The target is a DUF2147 domain-containing protein from Alphaproteobacteria.

Target sequence: MTVRGFGAALLLAGACTFSAVQPAAADTSSPGGKWRIYHPQSGQPHMIIEIEEKGGALEGHIVELADGPKDAVCWSCSGENHNKPLAGMKIIWDARQDGQGWSGALLRPATGMVSPAYFELVPGGAALQMTTGRGPLRVTQKWERIE

Starting antibody Fv, numbered sequentially along each chain: VH: EVQLQQSGPELVQPGASVKISCKTSGYTLTDQWIHWVKQSHGKSLEWIGGINTDDGITSYKQSFKDKATLTVDKSSSTAYMELNSLTSEDSAVYYCATQGFGYWGQGTLVTVSA VL: DILLTQSPAILSVSPGERVSFSCRASQSVLGDIHWFQQRINGSPRLLIEYEYQLASGIPSRFSGSGSGTDFTLTINSVESEDIADYYCQQLLFKPPTFGSGTKLEIK

Folding the sequences together gives this model.
Amino acid sequence: MTVRGFGAALLLAGACTFSAVQPAAADTSSPGGKWRIYHPQSGQPHMIIEIEEKGGALEGHIVELADGPKDAVCWSCSGENHNKPLAGMKIIWDARQDGQGWSGALLRPATGMVSPAYFELVPGGAALQMTTGRGPLRVTQKWERIE
Amino acid sequence: EVQLQQSGPELVQPGASVKISCKTSGYTLTDQWIHWVKQSHGKSLEWIGGINTDDGITSYKQSFKDKATLTVDKSSSTAYMELNSLTSEDSAVYYCATQGFGYWGQGTLVTVSA
Amino acid sequence: DILLTQSPAILSVSPGERVSFSCRASQSVLGDIHWFQQRINGSPRLLIEYEYQLASGIPSRFSGSGSGTDFTLTINSVESEDIADYYCQQLLFKPPTFGSGTKLEIK
Repeated sequence: MTVRGFGAALLLAGACTFSAVQPAAADTSSPGGKWRIYHPQSGQPHMIIEIEEKGGALEGHIVELADGPKDAVCWSCSGENHNKPLAGMKIIWDARQDGQGWSGALLRPATGMVSPAYFELVPGGAALQMTTGRGPLRVTQKWERIE
Repeated sequence: EVQLQQSGPELVQPGASVKISCKTSGYTLTDQWIHWVKQSHGKSLEWIGGINTDDGITSYKQSFKDKATLTVDKSSSTAYMELNSLTSEDSAVYYCATQGFGYWGQGTLVTVSA
Repeated sequence: DILLTQSPAILSVSPGERVSFSCRASQSVLGDIHWFQQRINGSPRLLIEYEYQLASGIPSRFSGSGSGTDFTLTINSVESEDIADYYCQQLLFKPPTFGSGTKLEIK
């Protein structure tokens, strides 16, 4: 899924082998791409995440932080992420299709905690809804596609 | 339910050491950090340090690096903080807390008498 | 170290009133502000994590908001059980730091 280079282009409905229905829509029907996260109440930019599909699963990493030090590290992370830069850090992994969305792991760098997360595209593919937490206390954010 | 049970209050003389325990239950040590916090009378909360319960890596606030020693015993699900060379400035309530600070111990009062 | 400045030091309100607690960070903490309640002789209790996310078991009368360096905890209708000290915390930068606290009193 590298449809950025397509442009948003191409639904090809030609000769009925159905290869022509290849998805500009299917590319926007995947969480792959770059997403902007906003602070929910102020609407100010927070960070940019890039999500990639690898081997049937999604992975995501921080591309840039919109505010704060560009060299921030995860001091409270475990293992190989301990004291590593947040920029470039993988924070989403093993996100596999689960119903209409994708279920995987999410790292929160401020606490170093890893939690289950669910990702679902808003119809049209311009937004990605991320839900984390358990049961009725789930927290949901919308991320805006920028690529 | 997660619970952190700390050892009881300590009354000690200047120059002594004290070792405070924090026994966890209902919390798997795969959440991986236990933090320690000092609260002096009439003052706010101050982070001392934390210990990763999986690999034993510690992280300290610089001002506590020579004051506090953090350890963990996985077999008993107990974290420890040892405070050395106590002075009256060390008189405080000391808390342990889980990673993310969602659960806290009941606190251990340390009083260093002159 | 990141300084968190809470104001005012004391809030005195009547039951049922809305009250807001202010926390200002000395630099951006990327929205990672957490709020705690501490009743007299009690341990801190997590109320709000990640700026606005209500912690488990916390009544919906509590809410958090803010952006950049300015953050607010709100109780929309104060109850007598809310008498406590309230602290904000940032965890993004080592060392994690707490604000100076705001004491809530009920008239």

All structures and binding outcomes here were computed predictions, not measurements.

In trial 1, light-chain Tyr50Phe was predicted to be neutral, and the starting design remained the parent. Tyrosine had packed against target Arg108 and Thr111 and hydrogen-bonded to Thr111. Phenylalanine lost that bond but lay against Arg108 and Ala110, suggesting that the hydroxyl was dispensable with the ring in place.

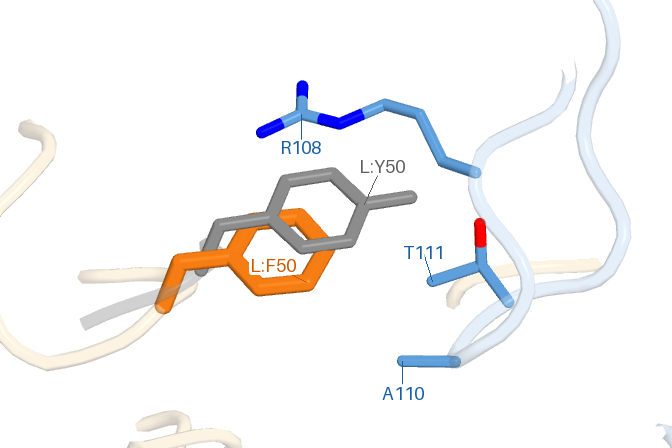
Light-chain Tyr50Phe beside target Arg108, Ala110 and Thr111, with the old side chain gray, the new one orange and the target blue. These views use one predicted model apiece and draw its polar contacts as dashes; a bond that most other predictions lack is treated as absent in the text.

Trial 2, light-chain Leu92Tyr, ranked level with the parent and was not kept. Leucine had only grazed the target, whereas tyrosine packed against target Pro69 and Leu86. Light-chain Glu49 gained a salt bridge to target Arg108, but light-chain Tyr50 lost its bond to target Thr111, so gains and losses may have cancelled.

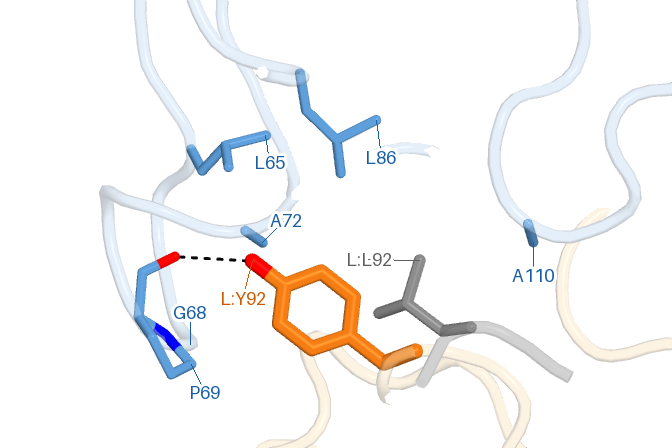
Light-chain Leu92Tyr near target Pro69, Leu86 and Ala110.

Trial 3 combined heavy-chain Asp54Gly with light-chain Phe93Arg and ranked higher, becoming the parent. Arginine preserved phenylalanine's packing on target Pro69 and added a salt bridge to target Asp71, a good use of its long stem and charged tip. Heavy-chain position 54 made no steady contact in either form, although heavy-chain Asp31 and Trp33 gained hydrogen bonds to target Ser78 and Cys77, respectively. Either mutation could have contributed.

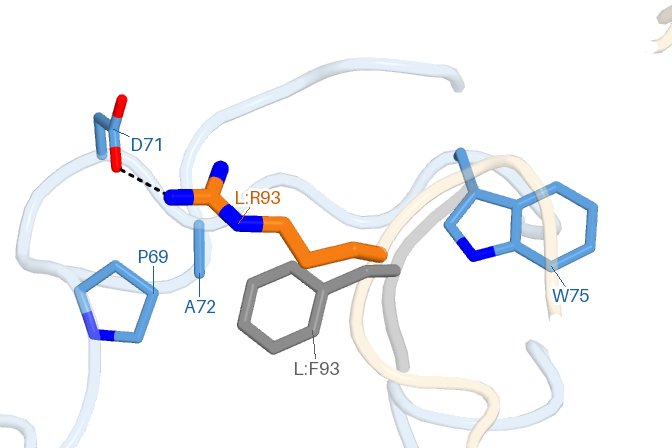
Light-chain Phe93Arg with target Pro69 and Asp71.

In trial 4, heavy-chain Asn52Leu/Gln99Phe with light-chain Leu30Glu/Leu54Ser ranked far lower and was discarded. Heavy-chain Gln99 had hydrogen-bonded to the backbone of target Ser76, Thr111 and Gly112, which a phenylalanine side chain cannot do. Light-chain Glu30 made new hydrogen bonds but brought a negative charge close to target Asp67, where leucine had packed. Heavy-chain Leu52 exchanged a bond to target Ser78 for packing, light-chain Ser54 had no steady contact, and the pose shifted. The lost backbone bonds and the repulsion were plausible causes, though neither was isolated.

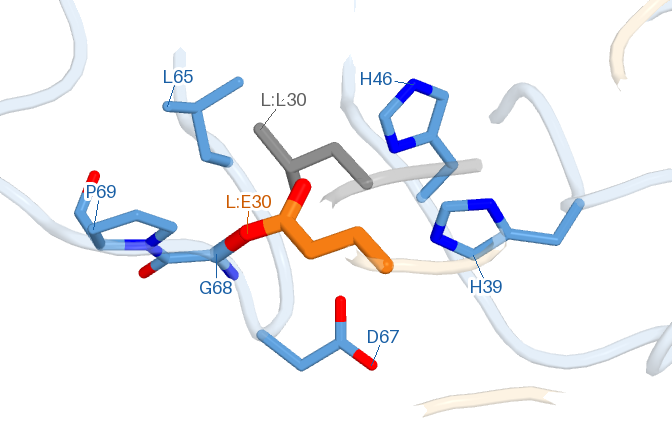
Light-chain Leu30Glu among target His39, Asp67 and Gly68.

Light-chain Lys94Pro, in trial 5, was predicted to be strongly deleterious and was dropped. Both residues packed on target Trp75, so the contacts did not explain the result. Proline restricts the backbone and removes its amide hydrogen, which may have strained this part of CDR-L3.

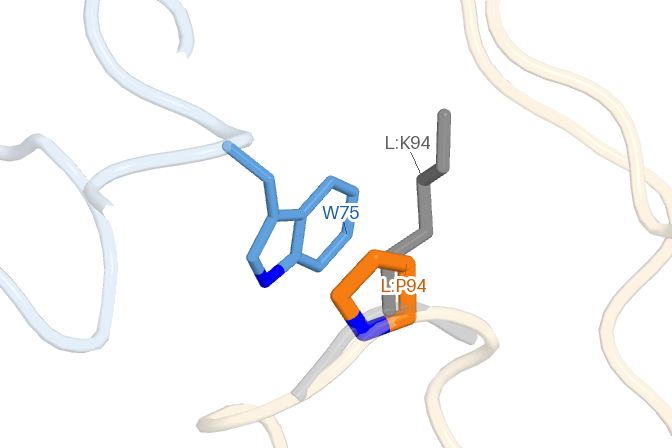
Light-chain Lys94Pro against target Trp75.

Trial 6, light-chain Leu91Pro, was predicted to be beneficial and gave a new parent. The backbone hydrogen bond to target Trp75 survived, and packing extended from target Ala110 to include Thr111. Heavy-chain Ser59 also reached target Trp75, and light-chain Ser28 bonded to the backbone of target Gly68. At this position, the ring probably filled the space while holding the loop in a useful shape.

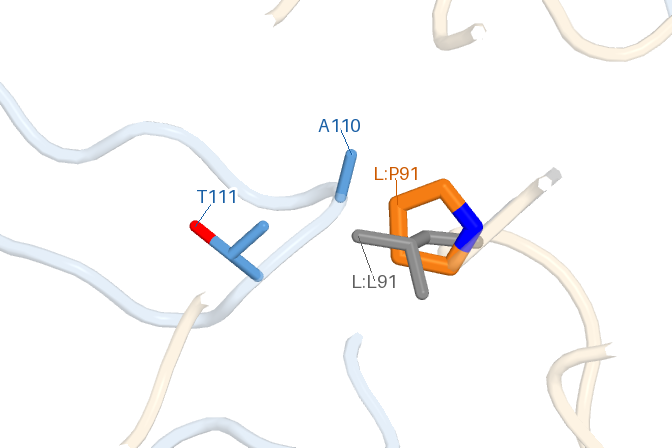
Light-chain Leu91Pro beside target Ala110 and Thr111.

With heavy-chain Gly100Leu, trial 7 ranked far below the parent and was rejected. Leucine packed against target Thr111 and Met113, which glycine had only brushed, but neighbouring heavy-chain Gln99 lost its bond to the backbone of target Gly112. The contacts just gained by heavy-chain Ser59 and light-chain Ser28 were also weakened or lost. Added bulk seemed to disturb a close fit.

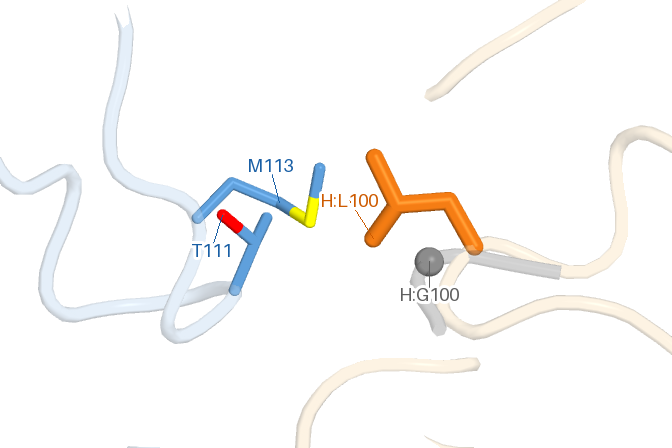
Heavy-chain Gly100Leu next to target Thr111 and Met113.

Trial 8, light-chain Leu30Gly/Lys94Ser, ranked lower, leaving the parent unchanged. Glycine gave up leucine's packing across target Leu65, Asp67, Gly68 and Pro69, while serine still lay against target Trp75. The cost could have come from either mutation or from their combination.

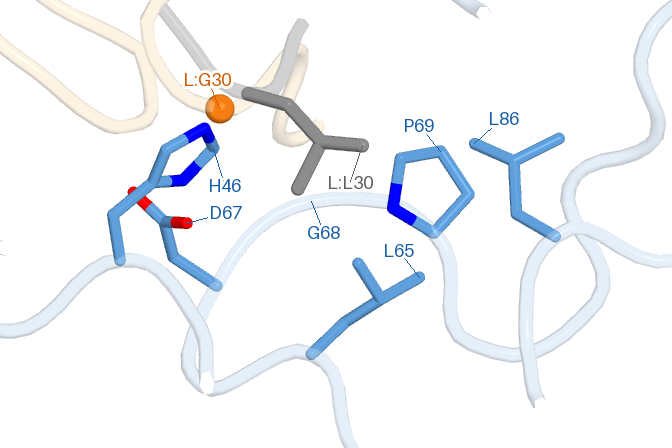
Light-chain Leu30Gly near target Leu65, Asp67, Gly68 and Pro69.

In trial 9, heavy-chain Asn52Leu with light-chain Leu30Gly/Gln53Glu/Lys94Asn ranked higher and became the parent. Light-chain Glu53 turned a hydrogen bond with target Arg108 into a salt bridge and still packed on target Val139. Heavy-chain Leu52 packed on target Ser78 instead of bonding to it. Light-chain Asn94 stayed against target Trp75, now joined by heavy-chain Trp33. Light-chain Gly30 again shed leucine's packing, so that packing was evidently not essential. The new charge pair was an attractive explanation, but it was not tested alone.

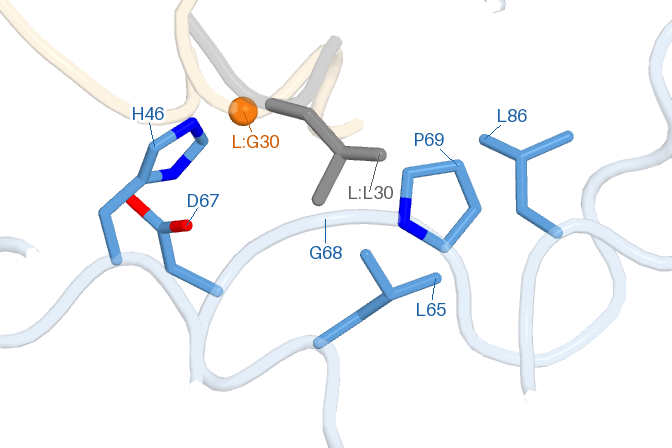
Light-chain Leu30Gly facing target His46, Asp67, Gly68 and Pro69.

Light-chain Pro91Ala was predicted to be deleterious in trial 10 and was not retained. Alanine kept the backbone bond to target Trp75 but lost the packing on Ala110 and Thr111, and adjacent light-chain Leu92 lost its own backbone bond to that tryptophan. This supported the idea that proline both filled space and positioned its neighbour.

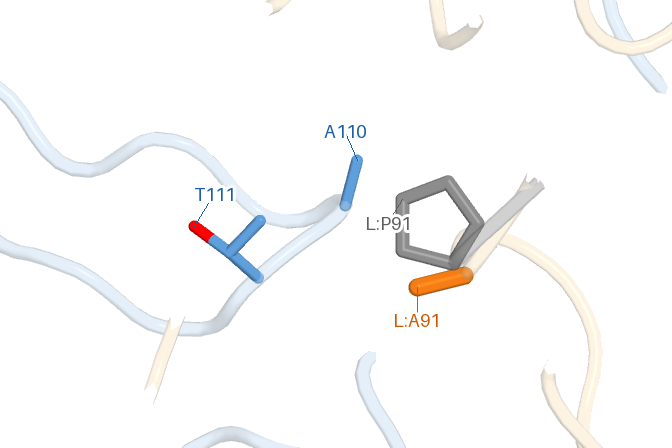
Light-chain Pro91Ala with target Ala110 and Thr111.

Trial 11 paired heavy-chain Leu29Ile with light-chain Pro91Leu/Arg93Phe/Asn94Pro, ranked far lower and was set aside. In the light chain, Leu91 no longer packed on target Ala110, Phe93 gave up the salt bridge to target Asp71, and Pro94 still touched target Trp75. Heavy-chain position 29 had no steady contact before or after. Earlier single mutations had already favored proline over leucine at light-chain 91 and disfavored proline at 94, so several penalties probably accumulated.

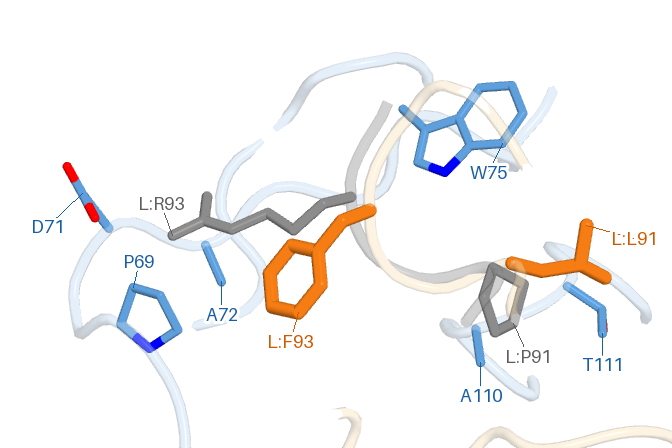
Light-chain Pro91Leu/Arg93Phe among target Pro69, Asp71, Trp75, Ala110 and Thr111.

Heavy-chain Gln99Leu with light-chain Glu51Leu/Glu53Arg/Asn94Gln made up trial 12, which ranked far lower and was abandoned. The complex could not be modelled reliably, so only the old contacts offered clues. Leucine side chains could not reproduce the bonds from heavy-chain Gln99 to the target backbone or from light-chain Glu51 to target His39. Light-chain Arg53 would have faced the like charge of target Arg108, and the effect of light-chain Gln94 near target Trp75 was unclear.

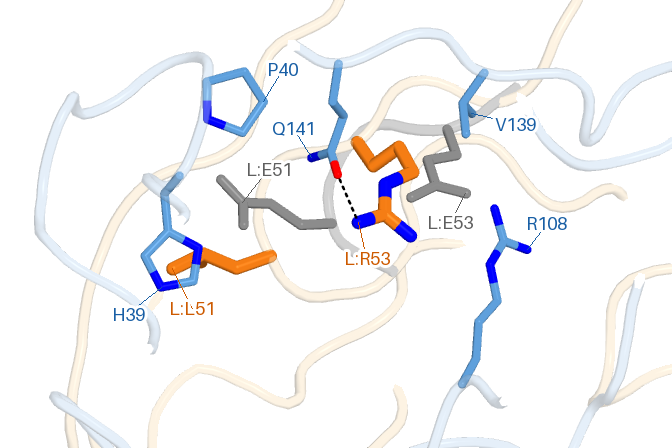
Light-chain Glu51Leu/Glu53Arg near target His39, Arg108 and Val139.

The prediction for trial 13, light-chain Ser28Gly/Pro91Arg, was strongly deleterious, and the parent stayed. Glycine removed serine's bond to the backbone of target Asp67. Arginine kept the backbone bond to target Trp75 but did not pack on Ala110 or Thr111, and light-chain Leu92 again lost its bond to that tryptophan. A long, charged residue seemed a poor substitute for the compact ring, although the glycine may have shared the blame.

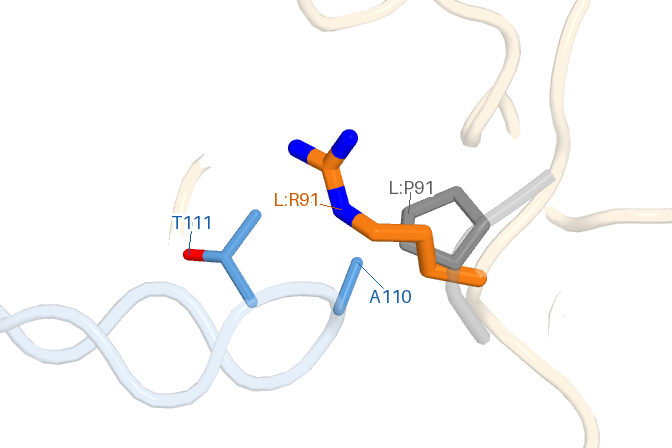
Light-chain Pro91Arg beside target Ala110 and Thr111.

In trial 14, light-chain Tyr50Arg/Leu92Tyr ranked far lower and was not carried forward. Arginine packed on target Ala110 but lost tyrosine's contacts with Arg108 and Thr111. Light-chain Tyr92 lost leucine's packing on target Pro69 and Ala110 and its backbone bond to Trp75, and the pose shifted. Because Leu92Tyr had been neutral in an earlier parent, suspicion fell more on replacing an aromatic ring with a positive charge near target Arg108.

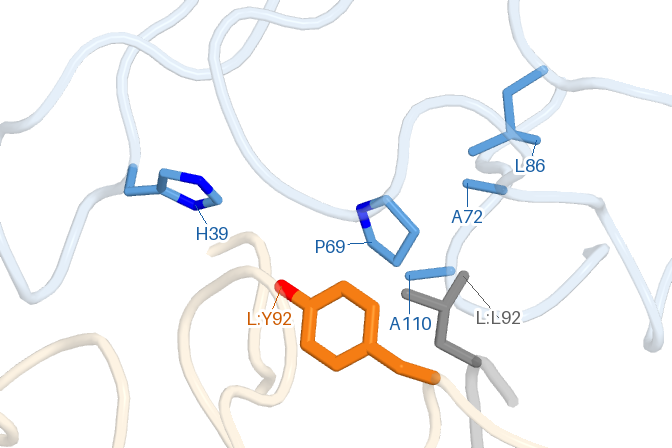
Light-chain Leu92Tyr near target Pro69, Leu86 and Ala110.

Trial 15, heavy-chain Leu52Asn with light-chain Asn94Lys, was predicted to be neutral and was not adopted. Asparagine restored the hydrogen bond to target Ser78, and lysine packed on target Trp75 as its predecessor had. Since this undid part of trial 9 at no clear cost, that gain more likely came from light-chain Gln53Glu, Leu30Gly or both.

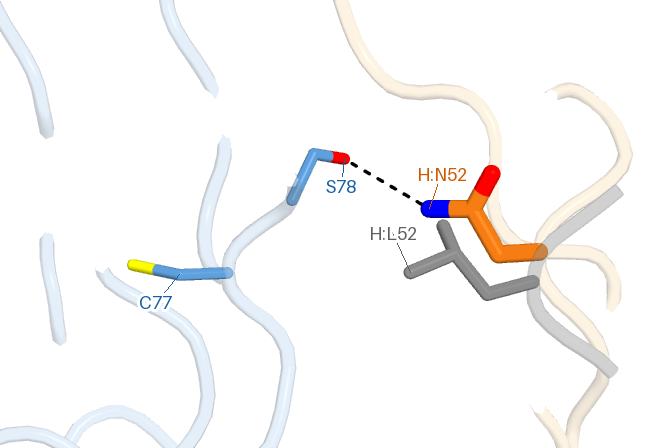
Heavy-chain Leu52Asn next to target Cys77 and Ser78.

Light-chain Ser28Asn/Pro91Asn ranked lower in trial 16 and was discarded. Light-chain Asn28 bonded to the backbone of target Gly68 instead of Asp67. Light-chain Asn91 kept the backbone bond to target Trp75, packed against it and bonded to the backbone of Ala110, but lost proline's packing on Ala110 and Thr111. Light-chain Leu92 once more lost its bond to target Trp75, suggesting that new polar contacts could not replace the ring's support.

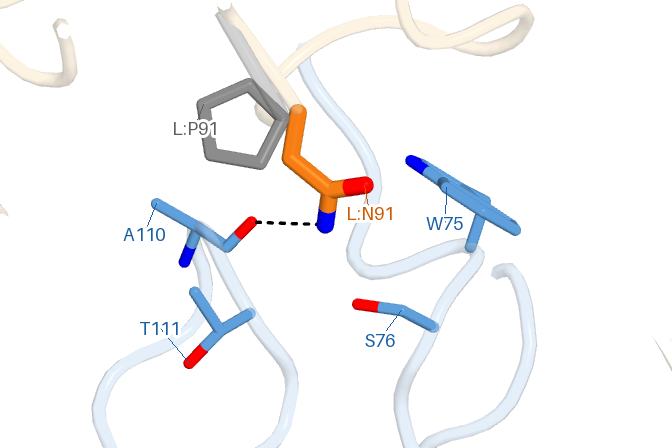
Light-chain Ser28Asn/Pro91Asn, shown at Pro91Asn with target Trp75, Ala110 and Thr111.

The best design overall was the parent from trial 9, carrying heavy-chain Asn52Leu/Asp54Gly and light-chain Leu30Gly/Gln53Glu/Leu91Pro/Phe93Arg/Lys94Asn. It ranked far higher than the start, with a confidently predicted interface.

Final sequence: VH: EVQLQQSGPELVQPGASVKISCKTSGYTLTDQWIHWVKQSHGKSLEWIGGILTGDGITSYKQSFKDKATLTVDKSSSTAYMELNSLTSEDSAVYYCATQGFGYWGQGTLVTVSA VL: DILLTQSPAILSVSPGERVSFSCRASQSVGGDIHWFQQRINGSPRLLIEYEYELASGIPSRFSGSGSGTDFTLTINSVESEDIADYYCQQPLRNPPTFGSGTKLEIK

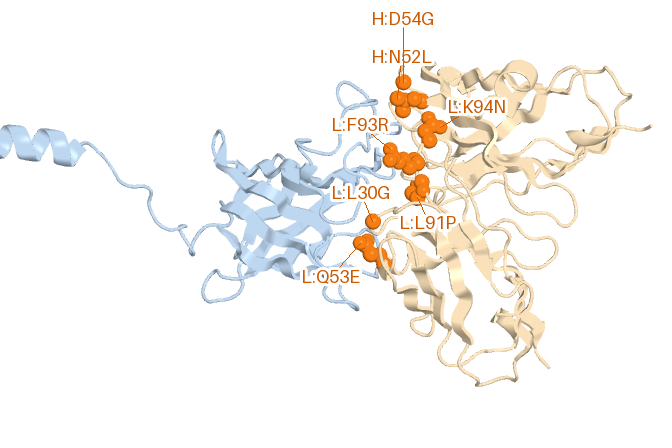
The final complex, with the target pale blue, the binder pale orange and side chains that differ from the start as orange spheres.

For this target, the predictions favored enclosing its Trp75 with heavy-chain Trp33, His35 and Trp47 and light-chain Asn94 and Pro96, supported by backbone bonds from light-chain 91 and 92. Proline was the preferred residue at light-chain 91, against target Ala110 and Thr111. Heavy-chain 99 appeared to need a polar group such as glutamine's to engage the target backbone, with glycine beside it at 100.

Around that core, the favored designs matched charges, placing light-chain Arg93 by target Asp71 and light-chain Glu53 by target Arg108. They also kept light-chain Glu51 on target His39 and an aromatic ring at light-chain 50, while heavy-chain 52 seemed to accept asparagine or leucine. The predictions argued against proline at light-chain 94 and bulk at heavy-chain 100. Less directly, from combined mutations, they also disfavored a nonpolar heavy-chain 99, negative charge near target Asp67 and positive charge near target Arg108.